Mutating a nanobody against a hemerythrin-like protein

The target is a hemerythrin-like domain-containing protein from Pseudomonadota: MPRTGVLLSLSREHHTSLVIARAARNAAESNDAALYLTAVKRIEAHWHDMLASHFAQEEALLQLVEDTLDTEIVSRILAEHEELCMLACESCALDSAVRLRRFGDLLAAHVRYEERVLFPQIQSHPRIADETEEPY

The starting nanobody, numbered sequentially along its chain: EVQLVESGGGVVQPGGSLRLSCAASGSTFSRKTVAWYRQAPGKQRELVALINSIDAIFSADSVKGRFTISRVNAKDTVYLQMNSLRPEDTALYYCYMWFFASGKIHSYWGQGTLVTVSS

Modelled complex:
């Protein structure tokens, strides 16, 4: 089923995230310190420019549709949001190649989980299926 | 026992400002999701703004640019700064805390603080 409303908007942002996840993984595999530096700045910028707001909006949706969700799904989403923030939004103690590999792998897996597991379970909820994009 | 107590509501003219506060007892706000909801007479309760466990923020379109949520962990307090208030912002405002721990979702509501915007 095609996405509509707020889920369509989030799915479009997921496309950008997948591109950035791929680039992070490629940089990690390059063994090139200049590419590590560029990729680290890119994932930090992505956090600031899109991911932080994206995650907060998803968590607002989890609250909105709480009555229909398995707690295991909620637990996984929240844990992955925290780990991605730690990898992206401040100086991380991990070596850059390790940081970039883990960020790229986790972000891609996270997006796939939301698209394949979370969104299909919530897209028919009355609070989600509204034609207008809701501010929450 | 966890309790959330809102304060800072009142009567204000259109264009004015108010700052709502939410204080926790029996728990802290550190690494938890906190939100402000509001309910106007005859309407459903709606999300106003949210700050999650990692300080990421979402605000409803109806208040974006006018309302700002923030958290001060040293005071165990969450704020809602409300600027450029309009009559349609008149509502009972609730603090809500939500988090996952020990295999389950924990959620707590405050009692609410009334905001009235009229001249």
């Amino acid at each position: 089923m095609p996405r509509t409303g707020v889920l369509l908007s989030l799915s479009r942002e997921h496309h950008t995230s997948l591109v950035i996840a791929r680039a992070a993984r490629n940089a990690a595999e390059s063994n090139d310190a200049a590419l590590y530096l560029t990729a680290v700045k890119r994932i930090e910028a992505h956090w600031h420019d899109m991911l932080a707001s994206h995650f907060a909006q998803e968590e607002a949706l989890l609250q909105l549709v709480e009555d229909t969700l398995d707690t295991e799904i909620v637990s996984r989403i929240l844990a992955e949001h925290e780990e991605l923030c730690m990898l992206a939004c401040e100086s991380c103690a991990l070596d850059s190649a390790v940081r970039l590999r883990r960020f790229g792998d986790l972000l891609a897996a996270h997006v796939r989980y939301e698209e394949r597991v979370l969104f299909p379970q919530i897209q028919s909820h009355p609070r989600i299926a509204d034609e207008t994009e809701e501010p929450y | 026992e966890v309790q959330l107590v809102e304060s800072g509501g009142g009567v204000v003219q259109p264009g004015g400002s108010l700052r709502l506060s939410c204080a926790a007892s029996g728990s802290t706000f550190s690494r938890k999701t906190v939100a402000w909801y509001r309910q106007a007479p005859g309407k459903q309760r709606e999300l106003v703004a949210l700050i999650n466990s990692i300080d990421a923020i979402f605000s409803a379109d109806s208040v974006k640019g006018r309302f700002t949520i923030s958290r001060v962990n040293a005071k165990d307090t969450v704020y809602l700064q409300m600027n450029s208030l309009r009559p349609e912002d008149t509502a009972l405002y609730y603090c809500y805390m939500w988090f996952f721990a020990s295999g389950k979702i924990h959620s707590y509501w405050g009692q609410g603080t009334l905001v009235t915007v009229s001249s």

All structures and binding changes here are computed predictions, not laboratory measurements.

Q: In the binder's CDR2, Ile54 rests against target Trp47, Glu82 and Cys85, and Ala56 against target Ala52. What happens with threonine in place of Ile54 and valine in place of Ala56?

A: Computed binding goes down sharply, with no reliable placement on the target. Threonine may be too small and polar for the patch at target Trp47, though valine could share the blame. The starting design remains the parent.

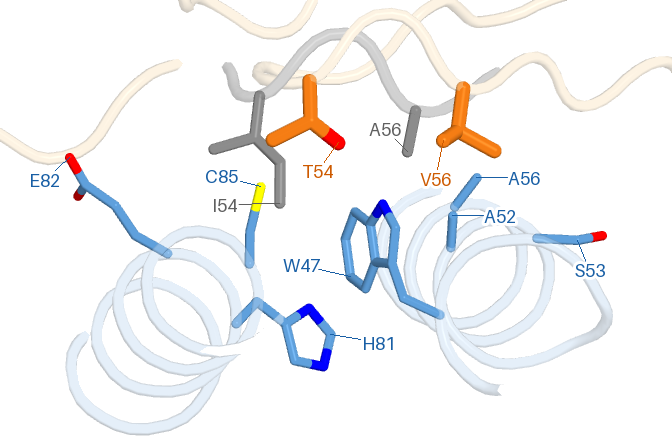
Thr54 and Val56 near target Trp47, Ala52 and Cys85, with old side chains gray, new ones orange and target residues blue. Here and below, any dashes link polar atoms that lie close in one sampled model; the discussion ignores those that don't recur across predictions.

Q: Binder Asn52 hydrogen-bonds to target Glu59, Tyr96 lies against target Gln63, Thr33 grazes both, and Ser59 makes no lasting contact. What about isoleucine in place of Thr33, tyrosine in place of both Asn52 and Ser59, and asparagine in place of Tyr96?

A: The mutant is far inferior by the score, and its position is uncertain. One possible cause is that tyrosine cannot reproduce the compact asparagine's hydrogen bond.

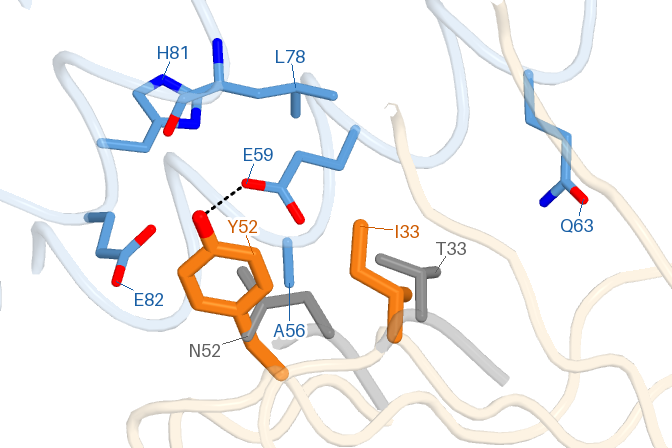
Tyr52 and Ile33 with target Glu59 and Gln63.

Q: Binder Phe58 touches target Ala56, Gln57 and Tyr136. In CDR3, Phe100 meets target Thr71 and Ser75, and Ile105 meets target Glu66 and Val74. What follows from glutamine in place of Phe58, aspartate in place of Ser59, and tyrosine in place of both Phe100 and Ile105?

A: This set is predicted to weaken binding greatly. No dependable complex emerges. Making several hydrophobic contact residues more polar at once may be costly.

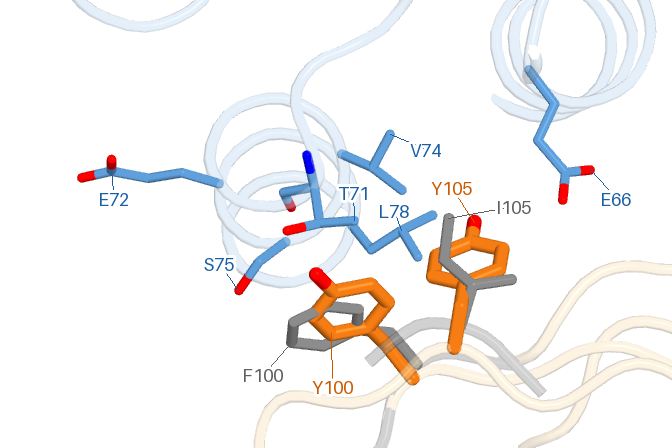
Tyr100 and Tyr105, overlaid on the parent's pose, near target Glu66, Thr71 and Val74.

Q: Binder Ser53 hydrogen-bonds to target Glu82, Ile57 brushes target Ser53 and Ala56, and Thr33 and Tyr96 adjoin target Gln63. How does a mutant fare with valine in place of both Thr33 and Ile57, threonine in place of Ser53, and tryptophan in place of Tyr96?

A: It is inferior by the score. The binder shifts, none of the new residues holds a contact, and Ile105 leaves target Glu66. The lost hydrogen bond may contribute.

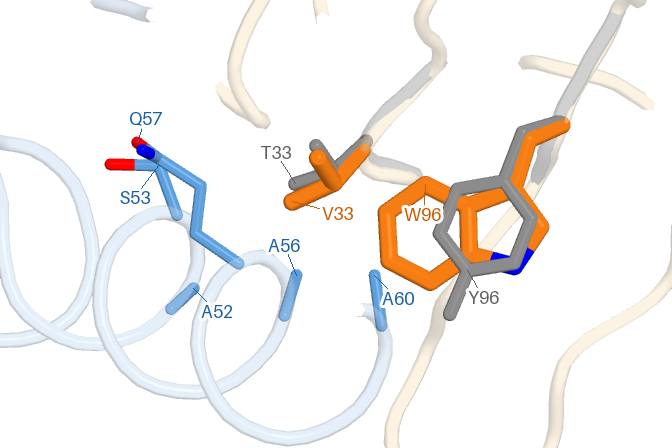
Trp96 and Val33 with target Ala56, Gln57 and Ala60, the parent overlaid on the mutant's pose.

Q: Binder Phe100 lies against target Thr71 and Ser75. What does valine in place of Phe100 do?

A: It is expected to enhance affinity. Val100 contacts target Val74 instead, suggesting that a compact aliphatic group fits this helix better than a large ring. This mutant becomes the parent.

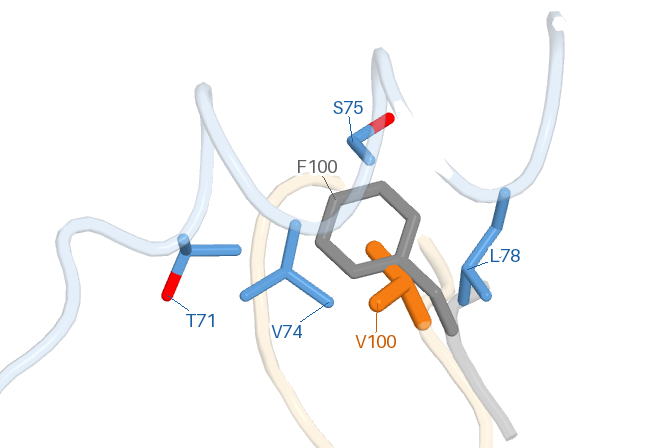
Valine in place of Phe100, beside target Thr71, Val74 and Ser75.

Q: Gly103, in the binder's CDR3, only skims target Thr71. What is the effect of lysine in place of Gly103?

A: The mutation is predicted to be neutral and is not kept. Lysine merely brushes target Thr71 and Glu72, probably too loosely for its charge to matter.

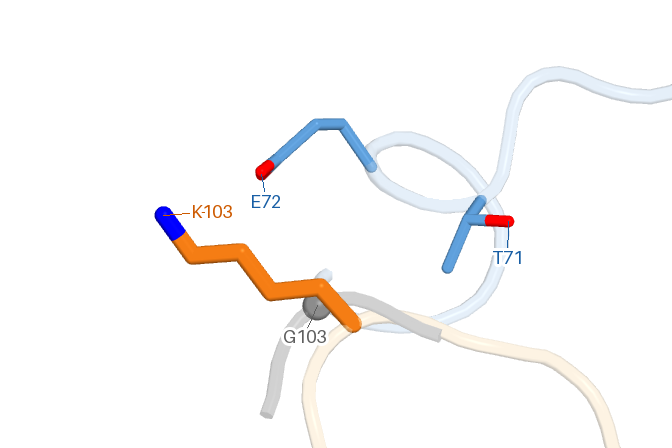
Lysine in place of Gly103, near target Thr71 and Glu72.

Q: Binder Phe58 now covers target Ala56, Gln57 and Ala60. How does methionine in place of Phe58 compare?

A: Computed binding goes down. Methionine keeps the first two contacts but misses target Ala60, although Ile54 gains target His81. A flat ring probably covers these small alanines better than a flexible chain does.

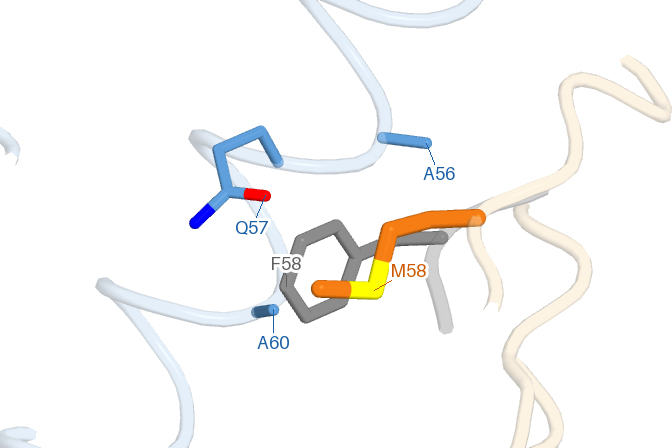
Methionine in place of Phe58, with target Ala56, Gln57 and Ala60.

Q: In this parent, Thr33 of CDR1 hydrogen-bonds to target Glu59, while Ser102 has no stable contact. What comes of phenylalanine in place of Thr33 and aspartate in place of Ser102?

A: The pair is predicted to strengthen binding, and both enter the parent. Phe33 spreads over target Glu59, Ala60 and Gln63, while Asp102 finds no steady partner. Ile54 gains target His81, and Tyr96 moves its hydrogen bond from target Glu66 to Gln63. The ring's added packing is a plausible cause, but neither mutation is tested alone.

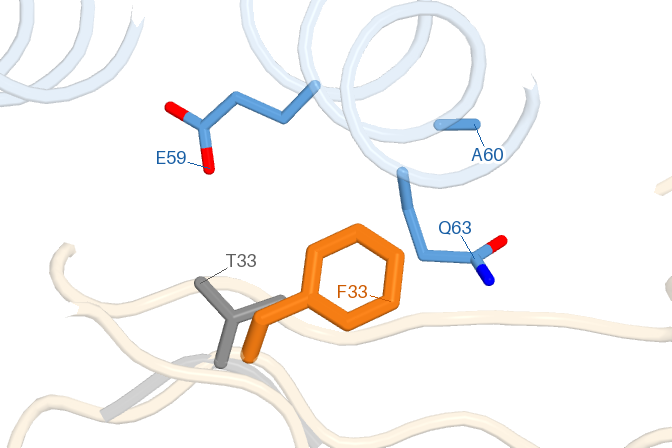
Phenylalanine in place of Thr33, with target Glu59, Ala60 and Gln63.

Q: Alongside those Phe33 contacts, binder Ser53 bonds to target Glu82, Gly103 grazes target Thr71, and Phe99 has no regular partner. What about threonine in place of Phe33, phenylalanine in place of Ser53, tyrosine in place of Phe99 and lysine in place of Gly103?

A: Together they are predicted to be deleterious. Phe53 meets target Glu59, Leu78 and Glu82 without serine's hydrogen bond, and the other new residues make little or no contact. Val100 gains target Leu78, but Ile54 loses target His81 and Tyr96 its bond to target Gln63. The losses apparently outweigh the new packing.

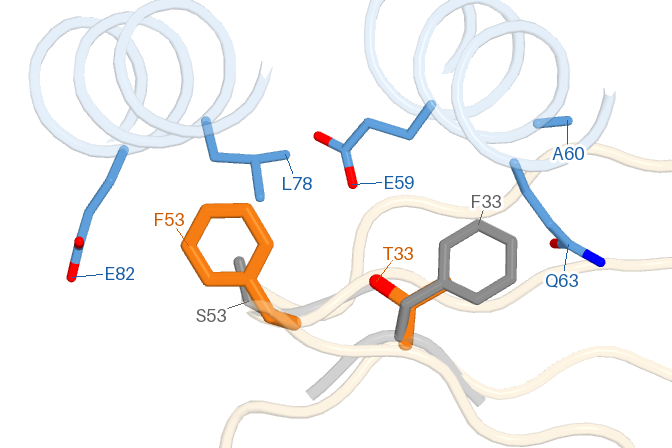
Phe53 and Thr33 with target Glu59, Leu78 and Glu82.

Q: Binder Trp98 contacts target Leu62, Gln63, Val74 and Leu78 and hydrogen-bonds to Glu66. Ile54 covers the target's Trp47 patch, Phe58 its Ala56 and Gln57, and Gly103 skims its Thr71. What results from serine in place of both Ile54 and Phe58, lysine in place of Trp98 and asparagine in place of Gly103?

A: A large drop in affinity is expected. The binder has no convincing placement, probably because so much hydrophobic surface disappears at once.

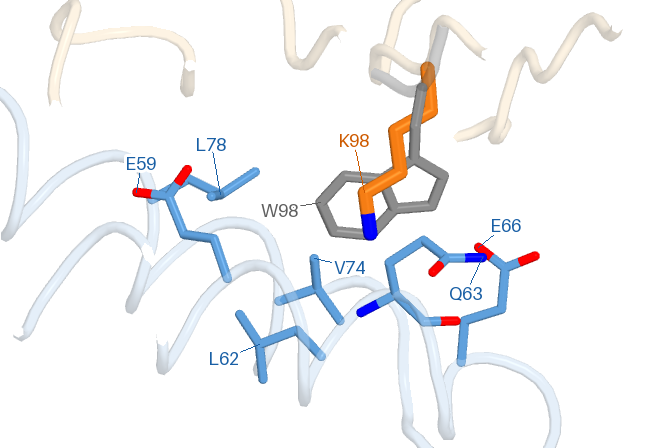
Lysine in place of Trp98, overlaid on the parent's pose, near target Leu62, Val74 and Leu78.

Q: Binder Phe58 sits on target Ala56 and Gln57, Gly103 and Lys104 graze target Thr71, and Ile105 touches target Glu66. What happens with leucine in place of Phe58, alanine in place of Gly103, methionine in place of Lys104 and proline in place of Ile105?

A: Computed binding goes down steeply, and the binder moves. Leu58 retains only target Gln57, Ala103 makes a backbone hydrogen bond to target Thr71, Met104 holds no contact, and Pro105 stays on target Glu66. Phe33's packing and framework Tyr37's hydrogen bond with target Gln63 are lost, as is Trp98's contact with target Leu78. The missing ring or a proline-constrained loop could be responsible.

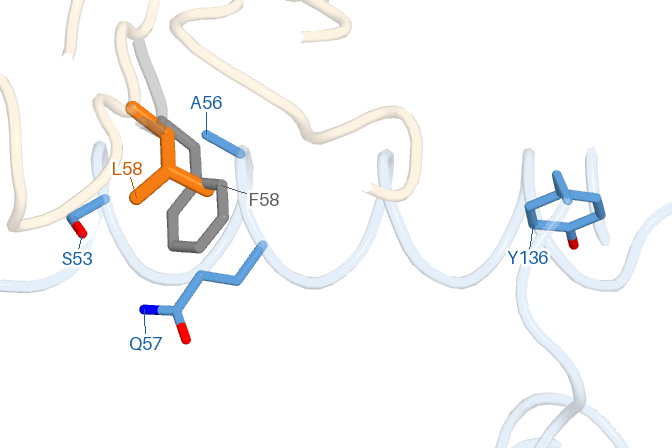
Leucine in place of Phe58, near target Ala56 and Gln57.

Q: Binder Tyr96 both leans on and hydrogen-bonds to target Gln63. What does serine in place of Tyr96 do?

A: It is expected to reduce affinity. Serine keeps the bond but not the packing, which suggests that the ring matters. Other contacts rearrange too, with Phe33 trading target Ala60 and Gln63 for Leu78.

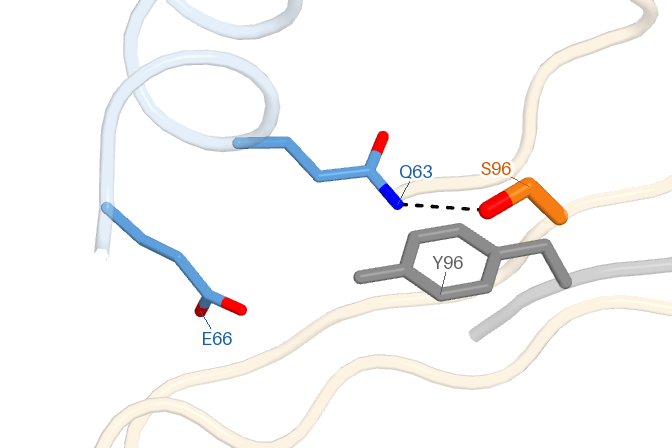
Serine in place of Tyr96, with target Gln63 and Glu66.

Q: Binder Ala56 touches target Ala52, and Trp98 spans target Leu62, Gln63, Glu66, Val74 and Leu78. How do tryptophan in place of Ala56 and tyrosine in place of Trp98 fare?

A: They are predicted to be strongly deleterious. Trp56 reaches target Trp47, Ala52 and Ser53. Tyr98 touches target Gln63 and bonds to the backbone of Glu59 but misses the hydrophobic residues, and Leu50 loses target Ala60. Reduced burial at binder position 98, crowding at 56, or both may explain the result.

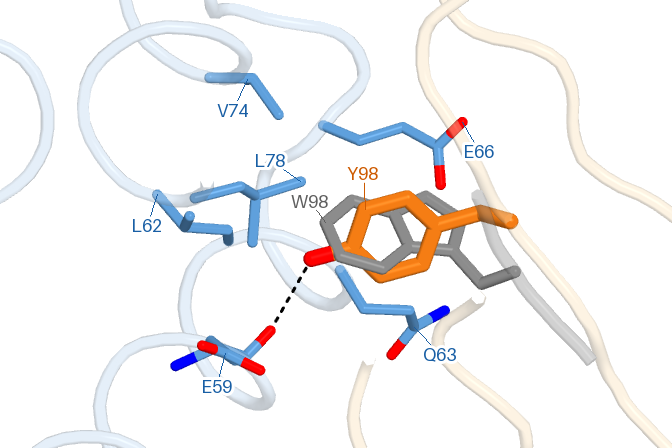
Tyrosine in place of Trp98, with target Glu59, Leu62, Gln63 and Leu78.

Q: Binder Gly103 still lightly touches target Thr71. What does lysine in place of Gly103 do in the current parent?

A: Computed binding is essentially unchanged, so glycine stays. Lysine also just grazes target Thr71, as might be expected at the rim of an interface.

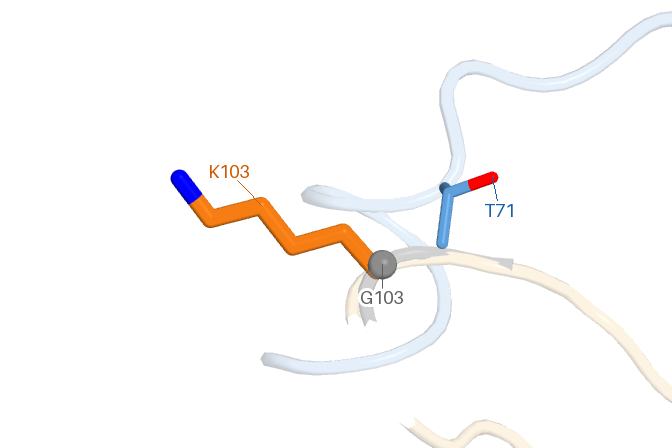
Lysine in place of Gly103, beside target Thr71.

Q: Binder Arg31 has no lasting contact, Phe33 covers target Glu59, Ala60 and Gln63, Ile57 skims target Ser53 and Ala56, and Ile105 meets target Glu66. What about lysine in place of Arg31, threonine in place of both Phe33 and Ile57, and tryptophan in place of Ile105?

A: The mutant is superior by the score and becomes the parent. Trp105 lies against target Leu62, Gln63, Glu66 and Val74 and hydrogen-bonds to Glu66, while Trp98 switches its bond to target Gln63. Thr33 bonds to target Glu59 again, and Lys31 and Thr57 make only glancing contacts. Tryptophan's broad ring and NH donor seem suited to this partly hydrophobic, partly acidic surface, though its share of the gain is not isolated.

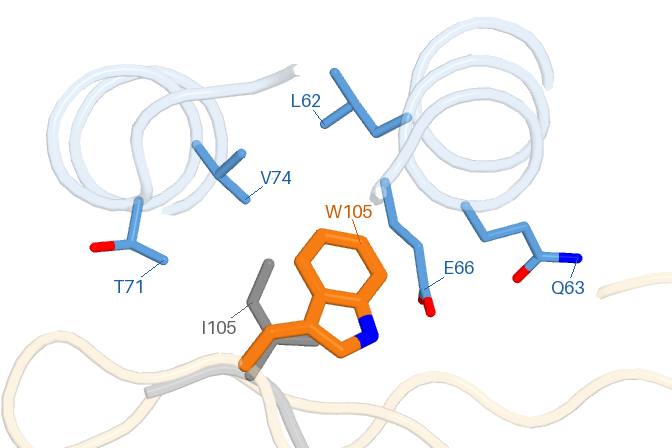
Tryptophan in place of Ile105, with target Leu62, Gln63, Glu66 and Val74.

Q: Binder Trp98 now contacts target Glu59, Leu62, Gln63, Val74 and Leu78. What does tyrosine in place of Trp98 do alone?

A: It is predicted to weaken binding. Tyrosine keeps target Glu59 and Gln63, bonding to the former's backbone, but loses Leu62, Val74 and Leu78. The larger indole is probably needed to reach that hydrophobic cluster.

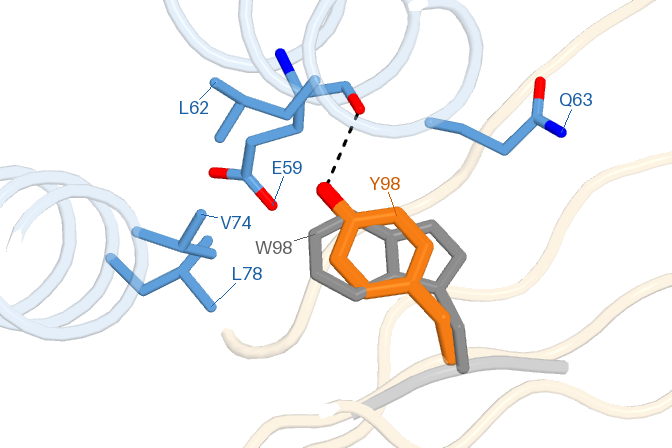
Tyrosine in place of Trp98, near target Glu59, Leu62, Val74 and Leu78.

Q: Binder Leu50 rests on target Ala56 and Ala60, and Ser107 brushes target Glu66. What follows from tryptophan in place of Leu50 and aspartate in place of Ser107?

A: By the score, this mutant is far inferior, and no reliable arrangement is found. Tryptophan may crowd the helix, or aspartate may repel target Glu66.

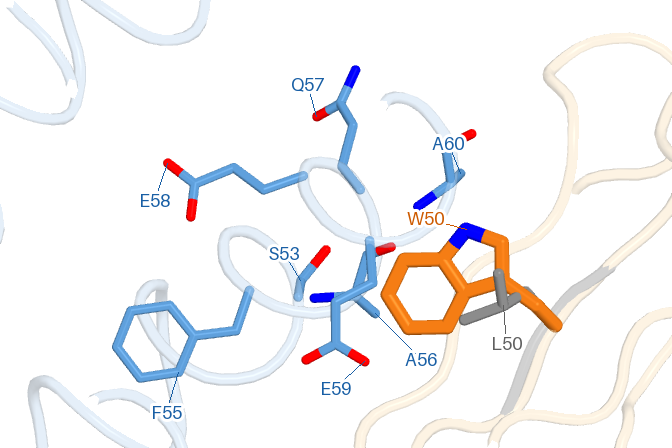
Tryptophan in place of Leu50, overlaid on the parent's pose, near target Ala56 and Ala60.

The best design carries Lys31, Thr57, Val100, Asp102 and Trp105. It is far superior to the start by the score, and its interface is confidently predicted: EVQLVESGGGVVQPGGSLRLSCAASGSTFSKKTVAWYRQAPGKQRELVALINSIDATFSADSVKGRFTISRVNAKDTVYLQMNSLRPEDTALYYCYMWFVADGKWHSYWGQGTLVTVSS

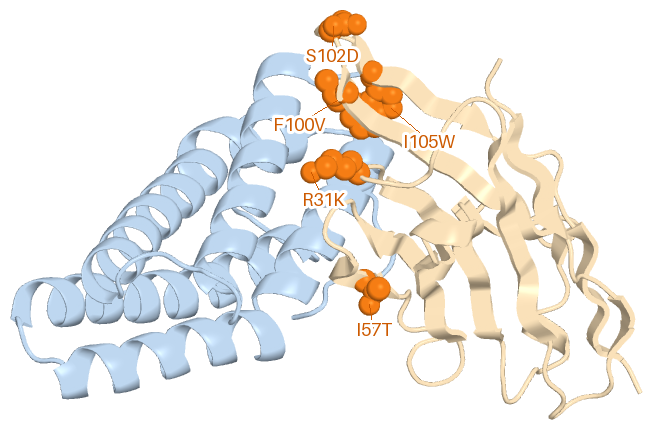
The final complex, with the target pale blue, the binder pale orange and side chains that differ from the start as orange spheres.

The predictions favor a binder that covers the target's hydrophobic helical surface and hydrogen-bonds to the polar residues beside it. In CDR3, that means tryptophans at 98 and 105 around target Leu62 and Val74, bonding to Gln63 and Glu66, with a compact valine at 100 and a tyrosine ring at 96. In CDR2, they favor Phe58 and Leu50 over target Ala56 and Ala60, and a hydrophobic Ile54 by target Trp47. Binder Thr33 and Asn52 supply hydrogen bonds to target Glu59, and Tyr37 to target Gln63, although position 33 also accommodates phenylalanine.

Single mutations argue against tyrosine at binder position 98, serine at 96 and methionine at 58, while lysine at 103 offers no predicted gain. Less certainly, the combined mutants argue against added bulk at 50, 52, 53 and 56, polar replacements for the hydrophobic contact residues, and proline at 105.